Mutating a minibinder against an ABM domain-containing protein

The target is an ABM domain-containing protein from Actinomycetes.

Target sequence: MPTPQPTPPTKTQPAPPPEASSGSSVFRVLLRMQIHSGMEQEFEQTWFQVGQAVTDHPANLGQWLARSQEEEGVYYIVSDWADEQRFREFEHSQGHLAHRTRLHPFRSGGTMTTMQVVYAMTGTGTDPR

Starting binder: SRKEKLEKALEKLIKKYVKQGYEEDEIMDKIYEVMTEKYGLTISEVADLLIEFMGEGKIEELQ

Backbone model:
């Protein structure tokens, strides 16, 4: 029984965006990439350097690069978007083509999975970094 | 000029590999290999050349 209060607030507070727009508006892209052995650190640095092309898009909500702890040389990229249409427009853009070209030499393979975020829960952890 | 020679070499390679039926990722692998090994470019320089070439609409063969 997840949060039992998906109901809109009472009229004494500003209304949240309508839940009728399918709950969460986040469209999530998950990329799984195999990186050539020995190129992992250069890949990580390059990804960080070129990632502004993605995060500068007004519909991009953020992205993460994570190294798999189970599979050697495997990385996951999570990229969150305001909606699928604007992601697909970016996907066909010159900005995306350039981004993909710069990252191409590091990977030997990859897959993409897309998904609609159904629920998001904010953690309360405050462990400093 | 050297830039013009590199651009012509790139265009020739793309057209050749597309005609031979290679998939896009394979074509990109071959381009990086040839341009770094034969023409002495760094990976970053190959990427810059490809991006400029694609931005000018010369990449329809890769699609």
């Amino acid at each position: 029984m997840p949060t039992p209060q998906p109901t809109p607030p009472t009229k004494t507070q500003p209304a949240p965006p309508p839940e009728a727009s399918s709950g969460s508006s986040v469209f999530r892209v998950l990329l799984r990439m195999q990186i050539h052995s020995g190129m992992e650190q250069e890949f990580e640095q390059t990804w960080f350097q070129v990632g502004q092309a993605v995060t500068d898009h007004p519909a991009n909500l953020g992205q993460w690069l994570a190294r798999s702890q189970e599979e050697e040389g495997v990385y996951y990229i999570v990229s969150d978007w305001a909606d699928e249409q604007r992601f697909r427009e970016f996907e066909h853009s010159q900005g995306h083509l350039a981004h993909r070209t710069r990252l191409h030499p590091f990977r030997s393979g990859g897959t993409m999975t897309t998904m609609q975020v159904v629920y998001a829960m904010t953690g309360t952890g405050t462990d400093p970094r | 000029s050297r830039k013009e020679k590199l651009e012509k070499a790139l265009e020739k390679l793309i057209k050749k590999y597309v005609k031979q039926g290679y998939e896009e990722d394979e074509i990109m692998d071959k381009i990086y290999e040839v341009m770094t090994e034969k023409y002495g470019l760094t990976i970053s320089e190959v990427a810059d050349l490809l991006i400029e070439f694609m931005g000018e609409g010369k990449i329809e063969e890769l699609q």

All structures and binding effects described here are computed predictions, not measurements.

1. What does I43→K do to the starting binder? Prediction: It is computed to be favorable. In the binder's third helix, I43 touches only target P105. Lysine keeps that contact, reaches target M39 and F106, and forms a salt bridge with target E42. Its long carbon chain and charged tip probably suit this hydrophobic patch with an acid at its edge. The mutant becomes the baseline.

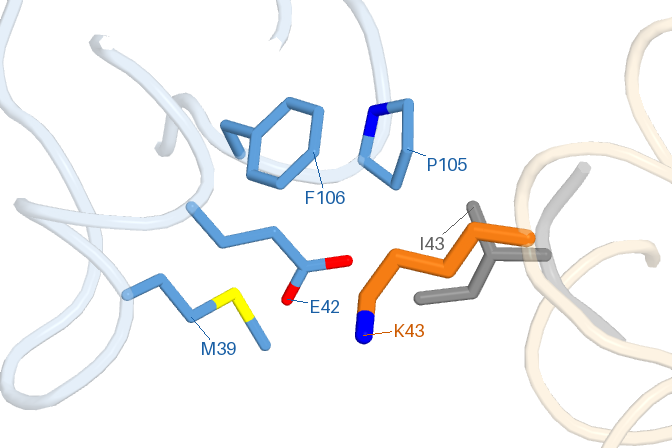
I43→K beside target M39, E42, P105 and F106, with the old side chain gray, the new one orange and target residues blue. The close-ups each come from a single predicted structure, whose polar contacts are dashed; some don't hold up in repeat predictions, and the text doesn't count them.

2. How does M28→H + M54→T + I59→S fare? Prediction: It is strongly disfavored by the calculation, and the baseline stays. Binder M28 had rested against target T101 and H104, and M54 against target L97 and T101, while I59 had no steady contact. The mutant cannot be placed reliably. Losing hydrophobic side chains may be the cause, but no one mutation can be blamed.

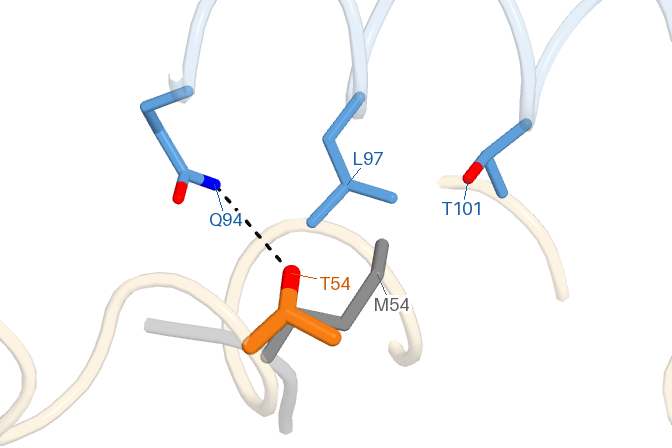
M54→T with target Q94, L97 and T101.

3. Does D25→E make a difference? Prediction: Predicted binding is essentially unchanged. In the baseline, this second-helix aspartate lies against target H104. The longer glutamate hydrogen-bonds to that histidine and pairs with target R107, yet these contacts bring no clear gain. D25 is kept.

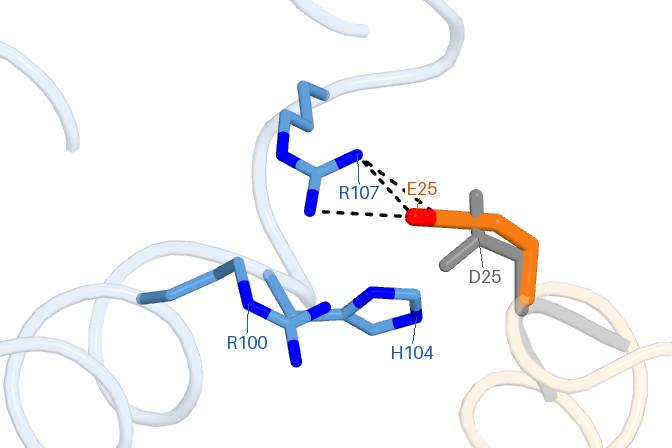
D25→E with target R100, H104 and R107.

4. What follows from Y22→L + S44→E + E56→F? Prediction: The set is expected to reduce affinity greatly and is dropped. None of these binder residues had steadily touched the target, and the mutant has no dependable pose, so contacts do not explain the loss.

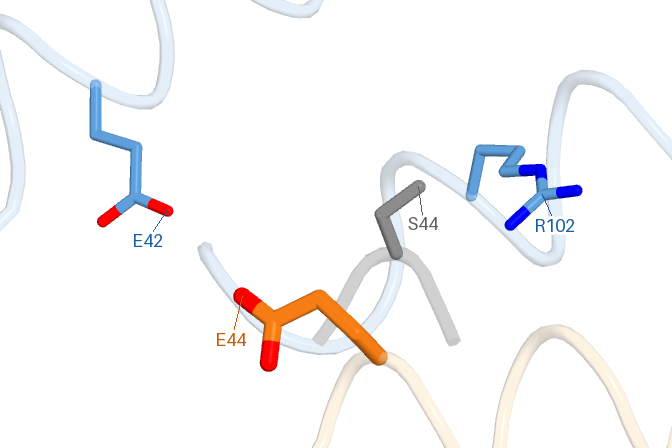
S44→E with target E42 and R102.

5. What follows from A9→L + Y32→F + E56→F? Prediction: The set is expected to enhance affinity and becomes the baseline. In the second helix, F32 gives up tyrosine's hydrogen bond to the target T101 backbone but keeps its ring against target H104 and P105. Binder A47 gains contact with target T101. Positions 9 and 56 make no lasting target contact before or after, and the credit cannot be divided among the mutations.

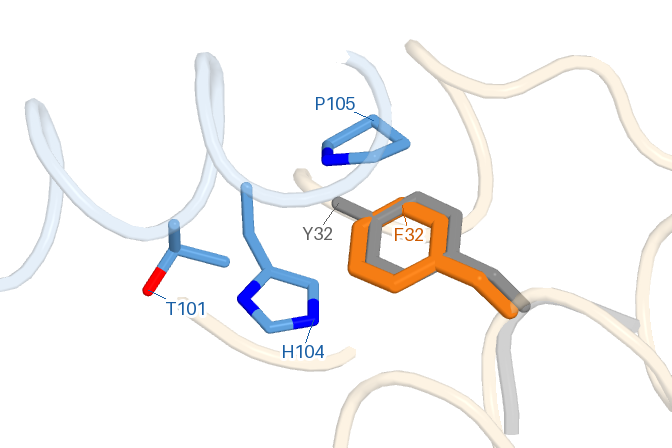
Y32→F with target T101, H104 and P105.

6. How does T36→I + M54→E + G55→I compare with the baseline? Prediction: Predicted binding is greatly improved, and all three mutations are carried forward. Binder position 36 stays off the interface, loop residue 54 lets go of target L97 and T101, and position 55 grazes target T101 instead of Q94. Binder M28 also loses target T101. However, F56 in the binder's fourth helix now settles against target L97 and R100, and binder D25 gains a salt bridge to that arginine. A local rearrangement that brings the phenylalanine into use may explain the gain.

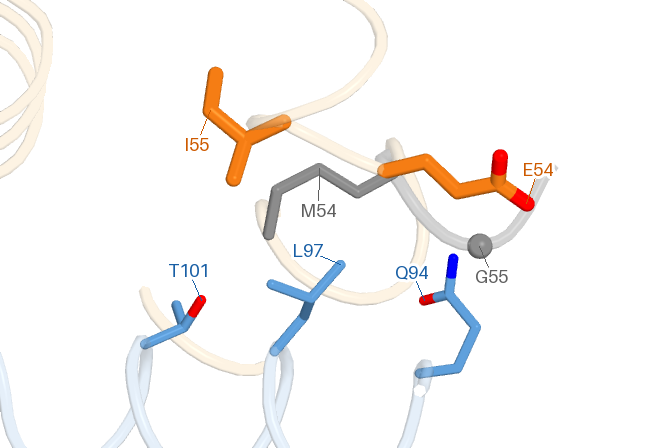
M54→E + G55→I with target Q94, L97 and T101.

7. What is the effect of M28→L? Prediction: It is predicted to be tolerated, with no clear change. Leucine lies against target H104 as methionine does, suggesting that a similarly sized hydrophobic side chain can fill this second-helix site. The baseline keeps M28.

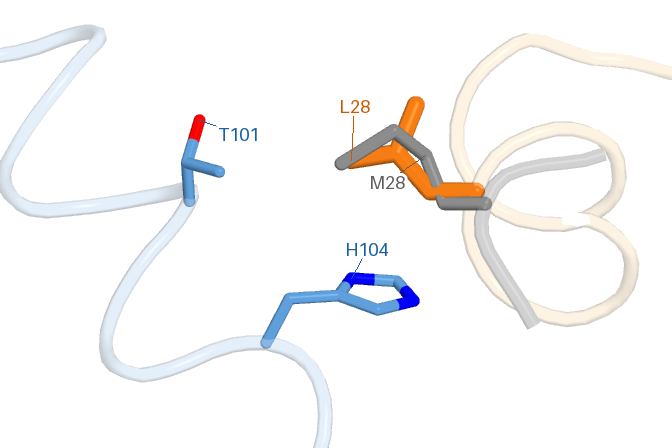
M28→L with target T101 and H104.

8. What happens with M28→V + K43→P + F56→R? Prediction: The combination is computed to be highly unfavorable and is not kept. V28 loses target H104. P43 retains target P105 but loses M39, F106 and the E42 salt bridge, while R56 holds target L97 but not R100. Any of these losses could contribute.

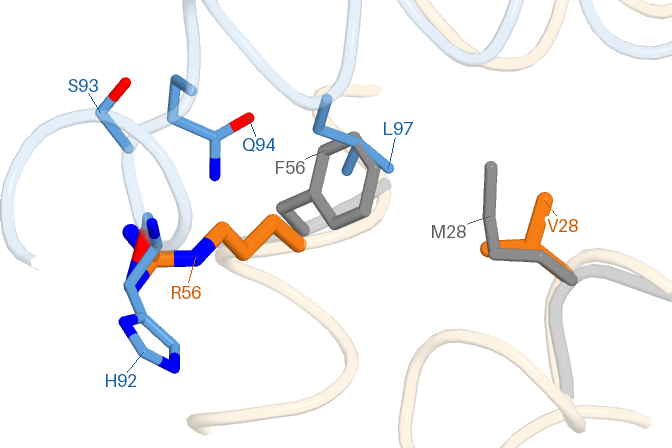
F56→R + M28→V with target H92, S93, Q94 and L97, the old binder laid onto the new pose.

9. How does the binder respond to F32→I? Prediction: Predicted binding is sharply reduced, so F32 stays. Isoleucine still touches target H104 and P105, but binder D29 loses its backbone hydrogen bond with target H104, and binder A47 loses target T101. The flat ring may seat the neighboring contacts in a way that a branched side chain cannot.

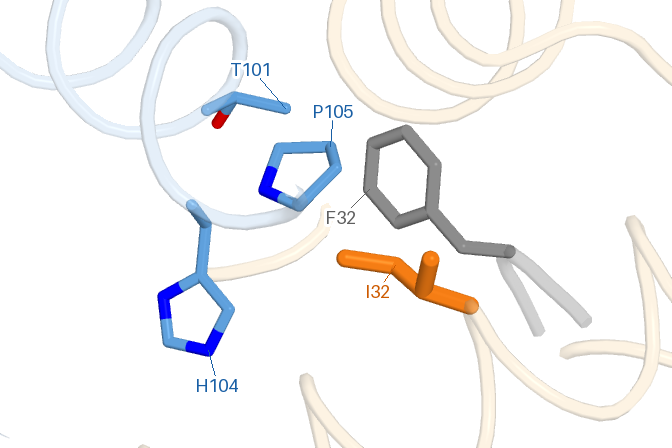
F32→I with target T101, H104 and P105.

10. What comes of D25→V + D48→E + F56→E? Prediction: It is predicted to be severely damaging, and the baseline stands. Binder D25 had paired with target R100 and R107, D48 had paired with target R102, and F56 had covered target L97 and R100. No trustworthy pose emerges for the mutant, so the lost charge at 25 and lost ring at 56 are only plausible causes.

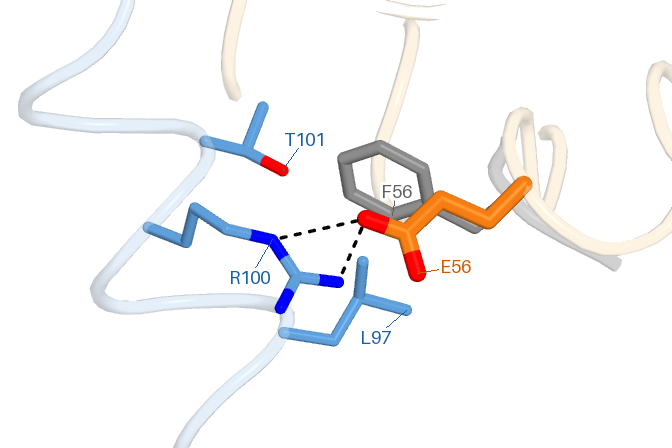
F56→E with target L97, R100 and T101.

11. Where does D25→E + M28→I + F32→Y lead? Prediction: The calculation strongly disfavors it, and it is set aside. E25 keeps the salt bridges and adds a hydrogen bond to target H104, which I28 still touches. Y32 regains its bond to the target T101 backbone, while binder A47 loses contact with that threonine. Extra hydrogen bonds do not guarantee better predicted binding.

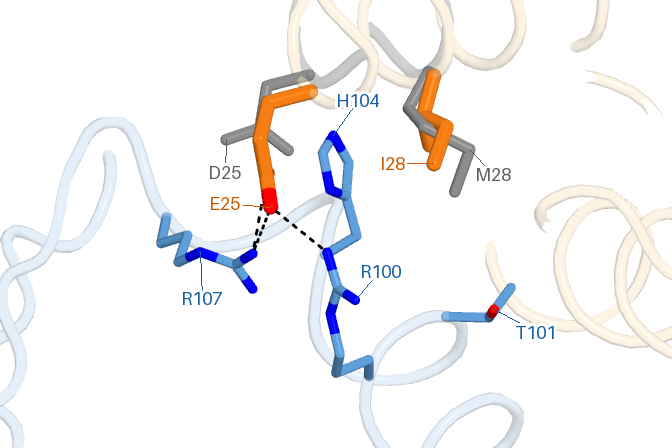
D25→E + M28→I with target R100, T101, H104 and R107.

12. What does D25→V + D29→P + L50→E do? Prediction: A large drop in affinity is expected, and the baseline is retained. The mutations replace the binder's acid facing target R100 and R107, its hydrogen-bond partner for target H104, and a leucine resting on target T101. Proline may also distort the second helix, though the modelled complex is too uncertain to show what happens.

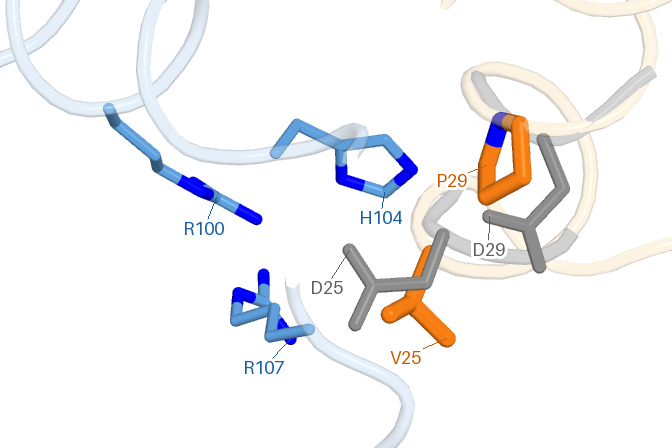
D25→V + D29→P with target R100, H104 and R107, the mutant laid onto the earlier design's pose.

13. How does M28→T fare? Prediction: It is computed to be very unfavorable, so M28 remains. Threonine still touches target H104, so the contact alone does not explain the result. It is smaller, more polar and branched at the β-carbon, which may weaken the packing or the helix.

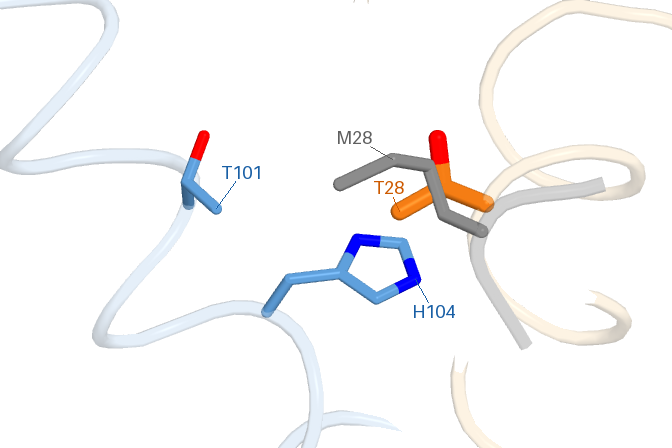
M28→T with target T101 and H104.

14. What results from Y22→L + F32→Y + F56→K? Prediction: Predicted binding is much reduced, and the mutant is discarded. Binder loop position 22 stays off the interface, and Y32 again bonds to the target T101 backbone. K56 touches target L97 but puts a positive charge near target R100, where the ring had packed. Repulsion probably contributes.

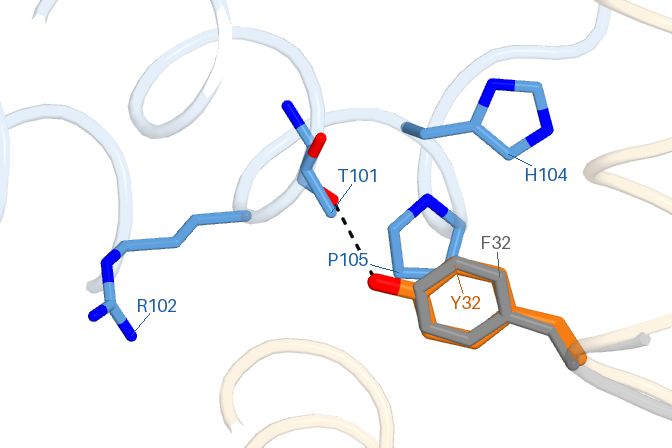
F32→Y with target T101, R102, H104 and P105.

15. How does M28→F + A47→G + F56→D compare? Prediction: It is disfavored by the calculation and is not adopted. F28 reaches target R100 and T101 as well as H104, and binder S44 gains a backbone hydrogen bond with target R102. However, G47 only brushes target T101 and R102, D56 keeps target L97 but loses R100, and binder K43 loses its salt bridge to target E42. The losses apparently outweigh the gains.

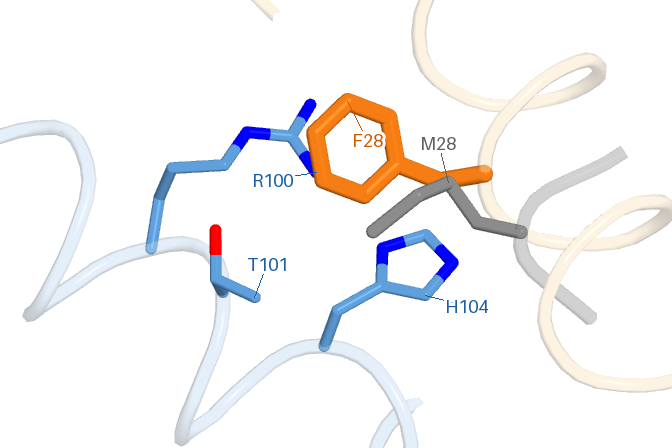
M28→F with target R100, T101 and H104.

16. What is the effect of M28→I? Prediction: It is predicted to be damaging, and the baseline holds. Contact with target H104 persists. Since leucine is tolerated and threonine is not, β-branching is a likely liability at this helical position.

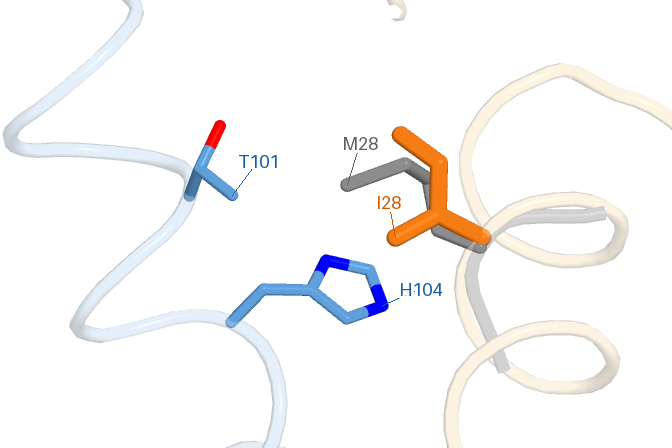
M28→I with target T101 and H104.

17. What happens with F32→W + A47→Q + F56→L? Prediction: The set is expected to reduce affinity steeply and is rejected. In the baseline, F32 meets target H104 and P105, A47 meets target T101 and R102, and F56 meets target L97 and R100. Larger residues at 32 and 47 may crowd the interface, but there is no reliable pose to confirm this.

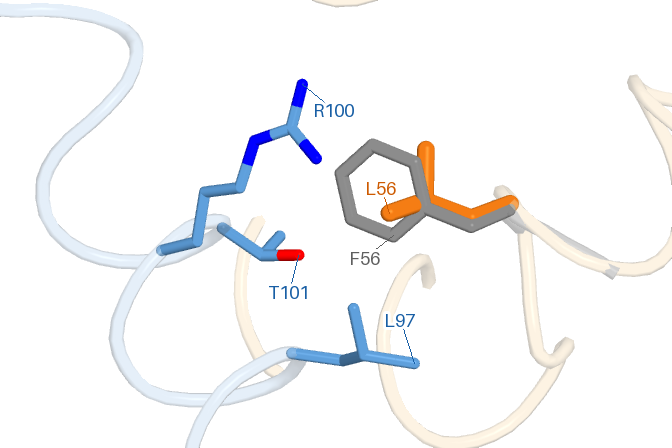
F56→L with target L97, R100 and T101, the mutant laid onto the earlier design's pose.

The best design is mutant 6, which carries A9→L + Y32→F + T36→I + I43→K + M54→E + G55→I + E56→F. Its interface is modelled with confidence, and its predicted binding is far better than that of the starting binder.

Final binder: SRKEKLEKLLEKLIKKYVKQGYEEDEIMDKIFEVMIEKYGLTKSEVADLLIEFEIFGKIEELQ

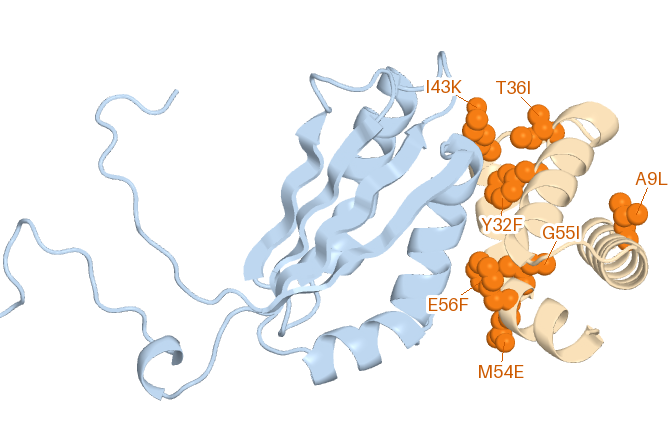
The final complex, with the target pale blue, the binder pale orange and side chains that differ from the start as orange spheres.

The predictions favor a binder that covers the target's helical surface from L97 to F106 and offers acids to its arginines. Binder E24 and D25 pair with target R100, D25 also with target R107, and D48 with target R102, while binder D29 hydrogen-bonds to target H104.

Single mutations give the clearest guidance on the binder: lysine over isoleucine at 43, phenylalanine over isoleucine at 32, and methionine or leucine at 28. Contacts and combined mutations suggest, less firmly, a small alanine at 47, hydrophobic L50 and I51 around target T101, and phenylalanine at 56, positioned to reach target L97 and R100. The predictions argue against β-branched residues at 28 and 32. On the evidence of combinations only, they also discourage proline at 29 or 43, removing the acid at 25, restoring tyrosine at 32, and replacing a well-packed F56 with a charged residue.